# Fitting a helical minibinder to 7,8-dihydroneopterin aldolase

How does a small protein cover a surface that is oily in some places and charged in others? This site on 7,8-dihydroneopterin aldolase, an enzyme of folate biosynthesis, sets aromatic rings and a leucine among arginines and acidic side chains. Covering the nonpolar groups means approaching charges of both signs.

The target sequence is: MNEDMIVLAGMVFYGFHGVDSDEQALGQRFIVDLEVHMDLEPAGRSDDIRHTVNYSRLFGTVREVVEGKSVKLLETLADRIATEILDRFPAQATRVRVKKPDPPIKGSILDYAGVEVYRRRSGSA

Our starting binder has 66 residues: SYIQEQIDDAQDRIAHLEAQKQSSEALLAKNGPDTPKGKIVLKNIRDVKADMEKYAQKIRALRAQQ

The binder's first helix runs past target residues F59, R63, E67 and Y14. Its second meets D22, L26, R29 and D102, and also reaches Y14. Every structure and outcome here is a computational prediction, and none comes from an assay. We compare each variant with the parent, meaning the best design so far.

## 1. V41K

We begin with V41K, which is strongly disfavored by the calculation. In the parent, this second-helix valine rests against target L26. With lysine there, the binder cannot be placed reliably. The likely trouble is that a long, charged side chain makes a poor partner for leucine. We keep the valine.

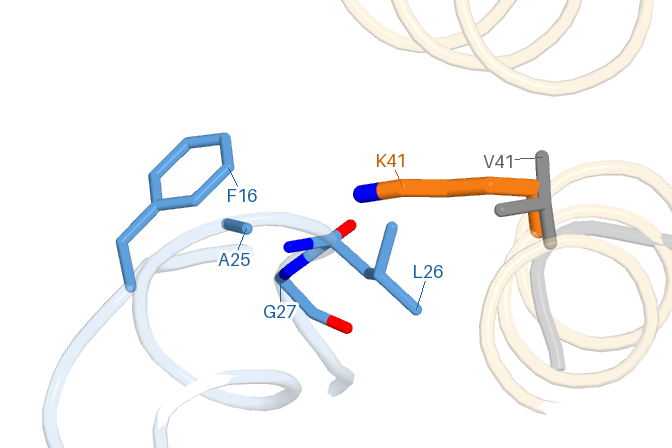
V41K overlaid on the parent's pose, with the old side chain in gray, the new one in orange, and target F16, A25, L26 and G27 in blue. These views use one predicted model apiece and draw its polar contacts as dashes; a bond that most other predictions lack is treated as absent in the text.

## 2. K37H

K37H is predicted to destabilize the complex greatly. One turn earlier on the same helix, the lysine lies against target L26 and forms a salt bridge with D22. The variant has no dependable binding geometry to inspect, but histidine, shorter and mostly neutral, probably cannot supply the same reach and charge. The lysine stays.

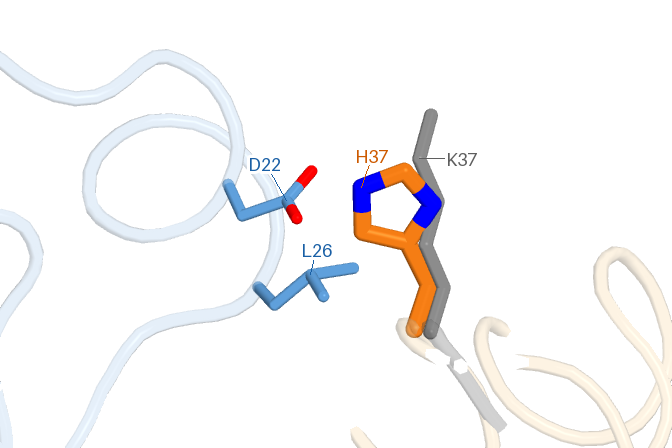
K37H superimposed on the parent's pose, beside target D22 and L26.

## 3. R13N

On the first helix, R13N is strongly favored by the calculation. The arginine touches target F59 and pairs with E67, but it also sits against target R63, another positive charge. Asparagine keeps the F59 contact and hydrogen-bonds to R63, while binder H16 now settles against R63 too. Relieving the repulsion appears to be worth more than the lost salt bridge. This variant becomes the parent.

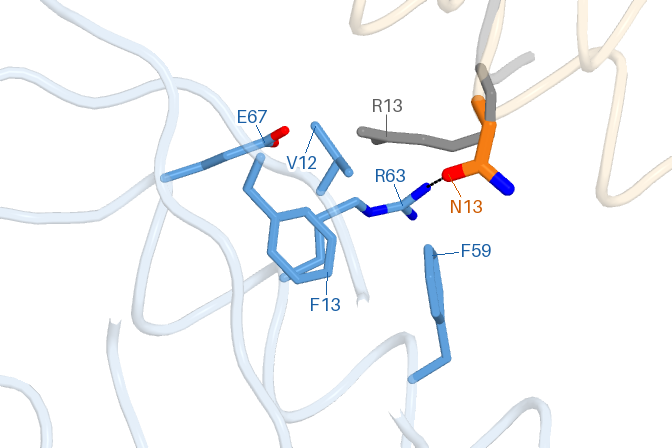
R13N among target V12, F13, F59, R63 and E67.

## 4. P36K

P36K leaves the predicted stability about where it was. The proline, on the second helix, has no persistent contact with the target, whereas lysine forms a salt bridge with D22. An exposed ion pair may only just repay the cost of shedding water and ordering a flexible side chain. We do not carry it forward.

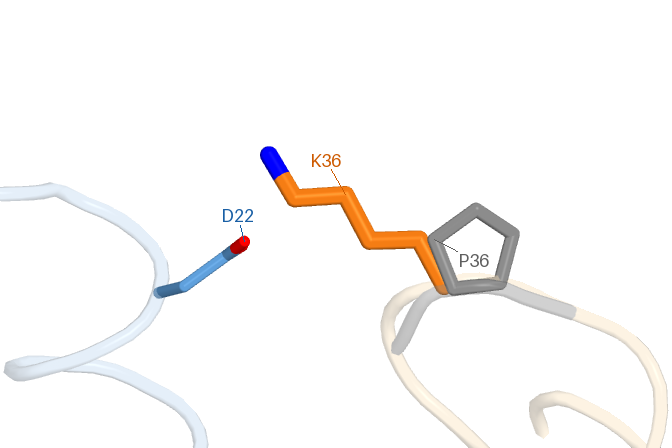
P36K and target D22.

## 5. K37W

K37W is heavily disfavored by the calculation. In the current parent, the lysine leans on target L26; with tryptophan, no trustworthy arrangement emerges. Both ring substitutions fare badly, suggesting that this position suits a slender, flexible, positive side chain. The parent is unchanged.

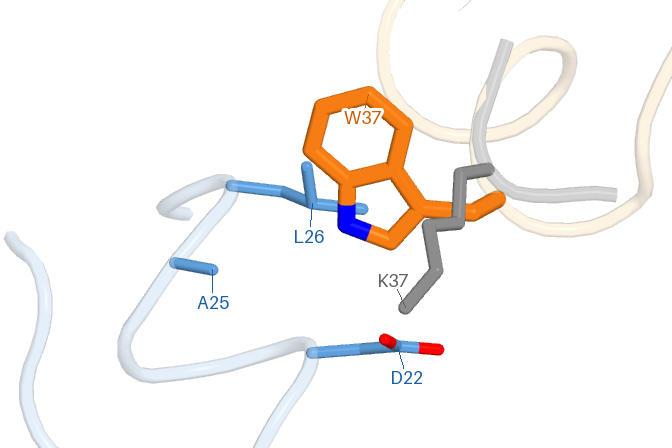
K37W placed on the parent's pose, near target D22, A25 and L26.

## 6. S23K and N31H

Together, S23K and N31H are predicted to stabilize the complex. Both lie on the first helix. Serine 23 only grazes target F16, while the longer lysine lies against it. Residue 31 just brushes target L26 before and after. The F16 contact is a plausible explanation, although neither mutation is tested alone. Both pass into the new parent.

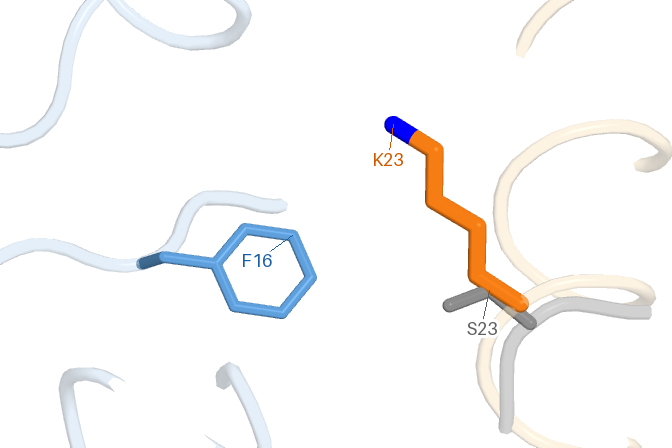
S23K next to target F16.

## 7. K43Y

The calculation disfavors K43Y. This second-helix lysine sits against target D102 and forms a salt bridge with it, whereas tyrosine finds no lasting partner. A neutral ring presumably has less to offer an acidic loop residue, so we retain K43.

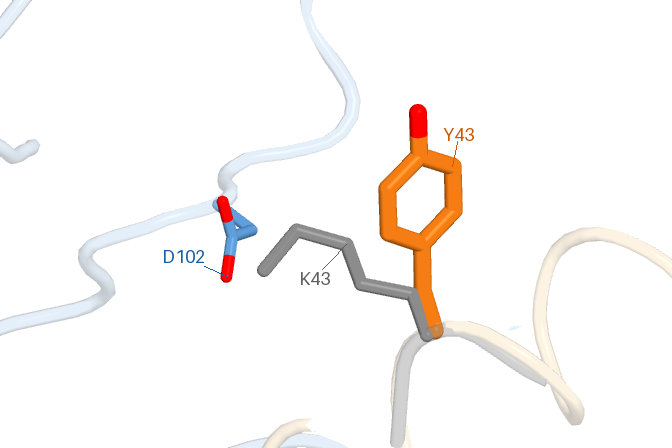
K43Y with target D102.

## 8. K43Y and V48I

Combining K43Y with V48I is predicted to destabilize the complex severely. The salt bridge is again lost, with tyrosine only skimming target D102. Further along the second helix, isoleucine still touches target Y14, but the hydrogen bond from the binder's backbone at position 48 disappears. Since the pair fares worse than K43Y alone, V48I seems to add a penalty, perhaps because its extra carbon disturbs the fit around Y14. Neither is kept.

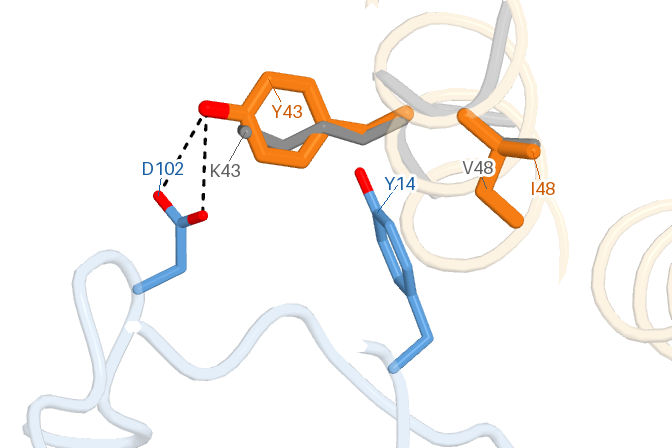
V48I and K43Y with target Y14 and D102.

## 9. N13S and D47L

N13S with D47L is neither favored nor disfavored by the calculation. Serine gives up the hydrogen bond to target R63 and scarcely reaches F59. On the second helix, leucine preserves the backbone hydrogen bond and packing with target Y14, adds contact with R29, and removes a negative charge near D102. A loss and a gain may cancel, or both may be small. We stay with the parent.

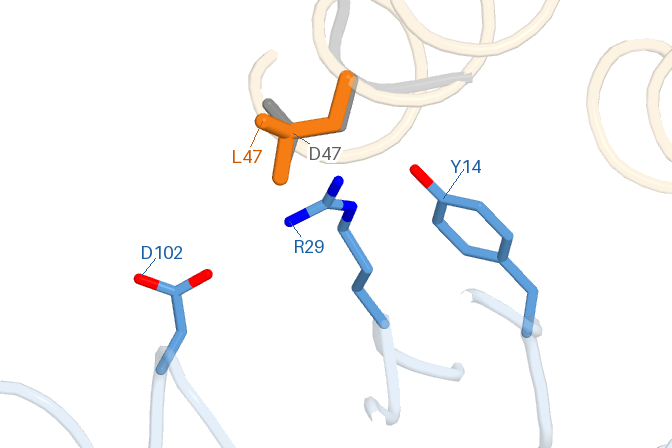
D47L among target Y14, R29 and D102.

## 10. H16E

H16E brings a large predicted destabilization. The first-helix histidine lies against target R63 and E67 and hydrogen-bonds to the latter. Glutamate instead puts a negative charge beside E67. The salt bridge from binder D12 to target R63 also goes, as does the contact of binder K23 with target F16, so repulsion may be shifting the helix. Histidine remains.

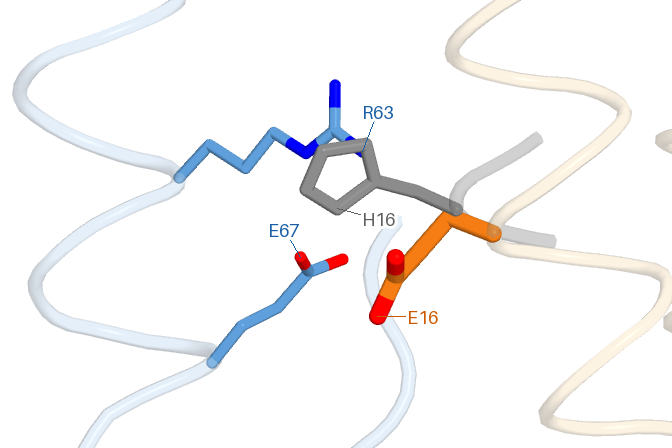
H16E beside target R63 and E67.

## 11. D12E and N13Q

The pair D12E and N13Q is disfavored by the calculation. Each first-helix side chain grows by one methylene. Position 12 still forms its salt bridge with target R63, and position 13 still touches F59 and hydrogen-bonds to R63. The contacts therefore do not explain the result. We keep the shorter residues.

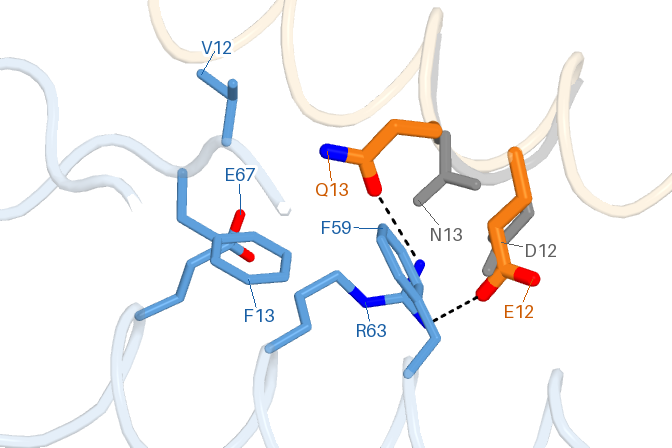
N13Q and D12E with target V12, F13, F59, R63 and E67.

## 12. D9Y and N44Y

D9Y with N44Y is predicted to destabilize the complex substantially. In the parent, D9 on the first helix hydrogen-bonds to target S56, and N44 on the second bonds to the backbone of target L26 and G27. The variant cannot be positioned with confidence. Bulky rings may not fit these close polar contacts, but we cannot tell which mutation is responsible. Both are set aside.

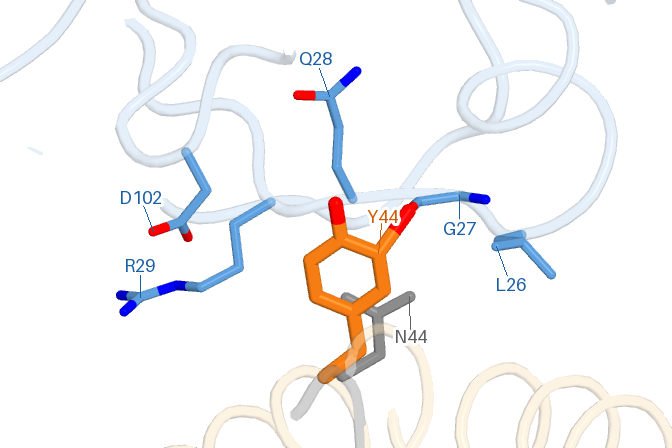
N44Y near target L26, G27, Q28, R29 and D102.

## 13. H16R

H16R is disfavored by the calculation. Arginine exchanges histidine's hydrogen bond and packing with target E67 for a salt bridge, but brings positive charge against R63. Binder K23 also loses touch with target F16. With glutamate disfavored too, we can infer that a compact, largely neutral residue suits this spot between opposite charges. The parent stands.

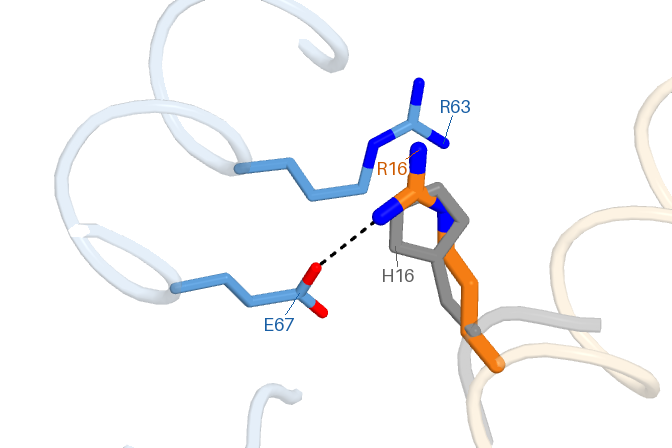
H16R with target R63 and E67.

## 14. H16R and P36S

The calculation strongly disfavors H16R combined with P36S. Arginine again pairs with target E67 while crowding R63, and the binder loses both the K23 contact with F16 and the D9 hydrogen bond to S56. Residue 36 has no stable target partner as either proline or serine. Its apparent extra cost might therefore be indirect, with proline helping to shape the start of the second helix. We adopt neither mutation.

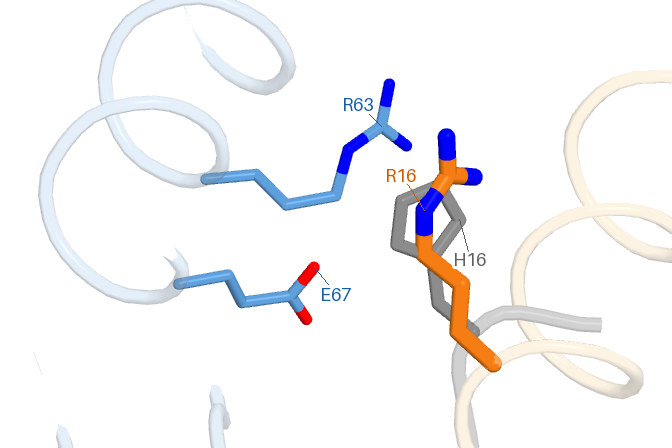
H16R in the double variant, alongside target R63 and E67.

## 15. Q20F

Q20F is predicted to stabilize the complex. On the first helix, glutamine contacts target Y14, whereas phenylalanine reaches Y14, F16 and G27. Binder I40 gains contact with target D22, although K23 gives up F16. The ring probably covers this aromatic patch better than a polar amide can. This variant becomes the parent.

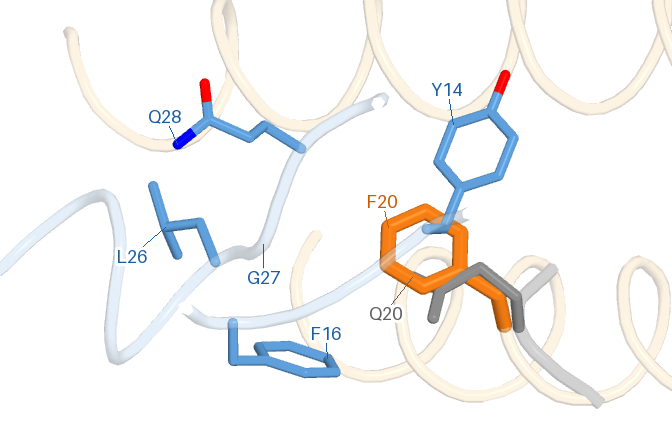
Q20F among target Y14, F16, L26, G27 and Q28.

## 16. Y55S

Y55S makes essentially no difference to predicted stability. The second-helix tyrosine has only a glancing contact with target F59, and serine has no regular partner. The ring seems to contribute little at this edge of the interface, and the parent is retained.

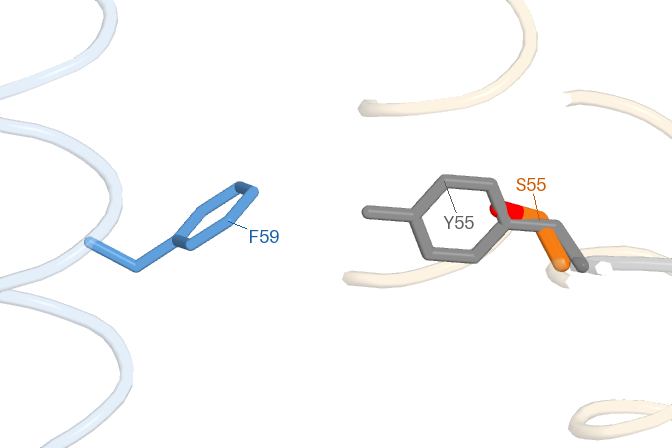
Y55S near target F59.

## What this target asks of a binder

The best design overall carries R13N, Q20F, S23K and N31H. The calculation strongly favors it over the start and models its interface with confidence.

Its sequence is: SYIQEQIDDAQDNIAHLEAFKQKSEALLAKHGPDTPKGKIVLKNIRDVKADMEKYAQKIRALRAQQ

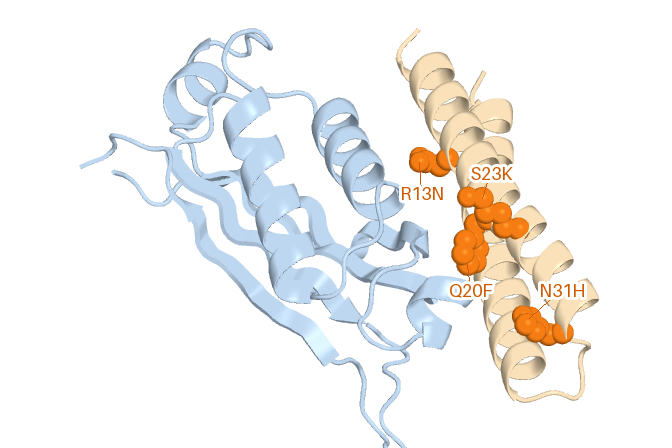
The whole final complex, with the target in pale blue, the binder in pale orange, and side chains that differ from the start as orange spheres.

On the binder's first helix, the predictions favor compact, uncharged polar residues facing target R63 and E67: asparagine at 13 and histidine at 16. Nearby, binder D12 pairs with R63 and D9 bonds to S56. An aromatic ring is favored at 20, against target Y14 and F16. Binder K23 and H31 are supported only as a pair.

On the second helix, the predictions favor lysines at 37 and 43, facing target D22 and D102, and small nonpolar valines at 41 and 48, against L26 and Y14. In the modelled interface, binder N44 holds the target backbone, while D51 links target Y14 and R29.

The predictions argue against charge of either sign at 16, arginine at 13, lysine at 41, and rings in place of the lysines at 37 and 43. Combined mutations also suggest caution with added bulk at 9, 12, 13, 44 and 48. On this surface, a new salt bridge is no guarantee of a predicted gain, so weigh each charge against all of its neighbours.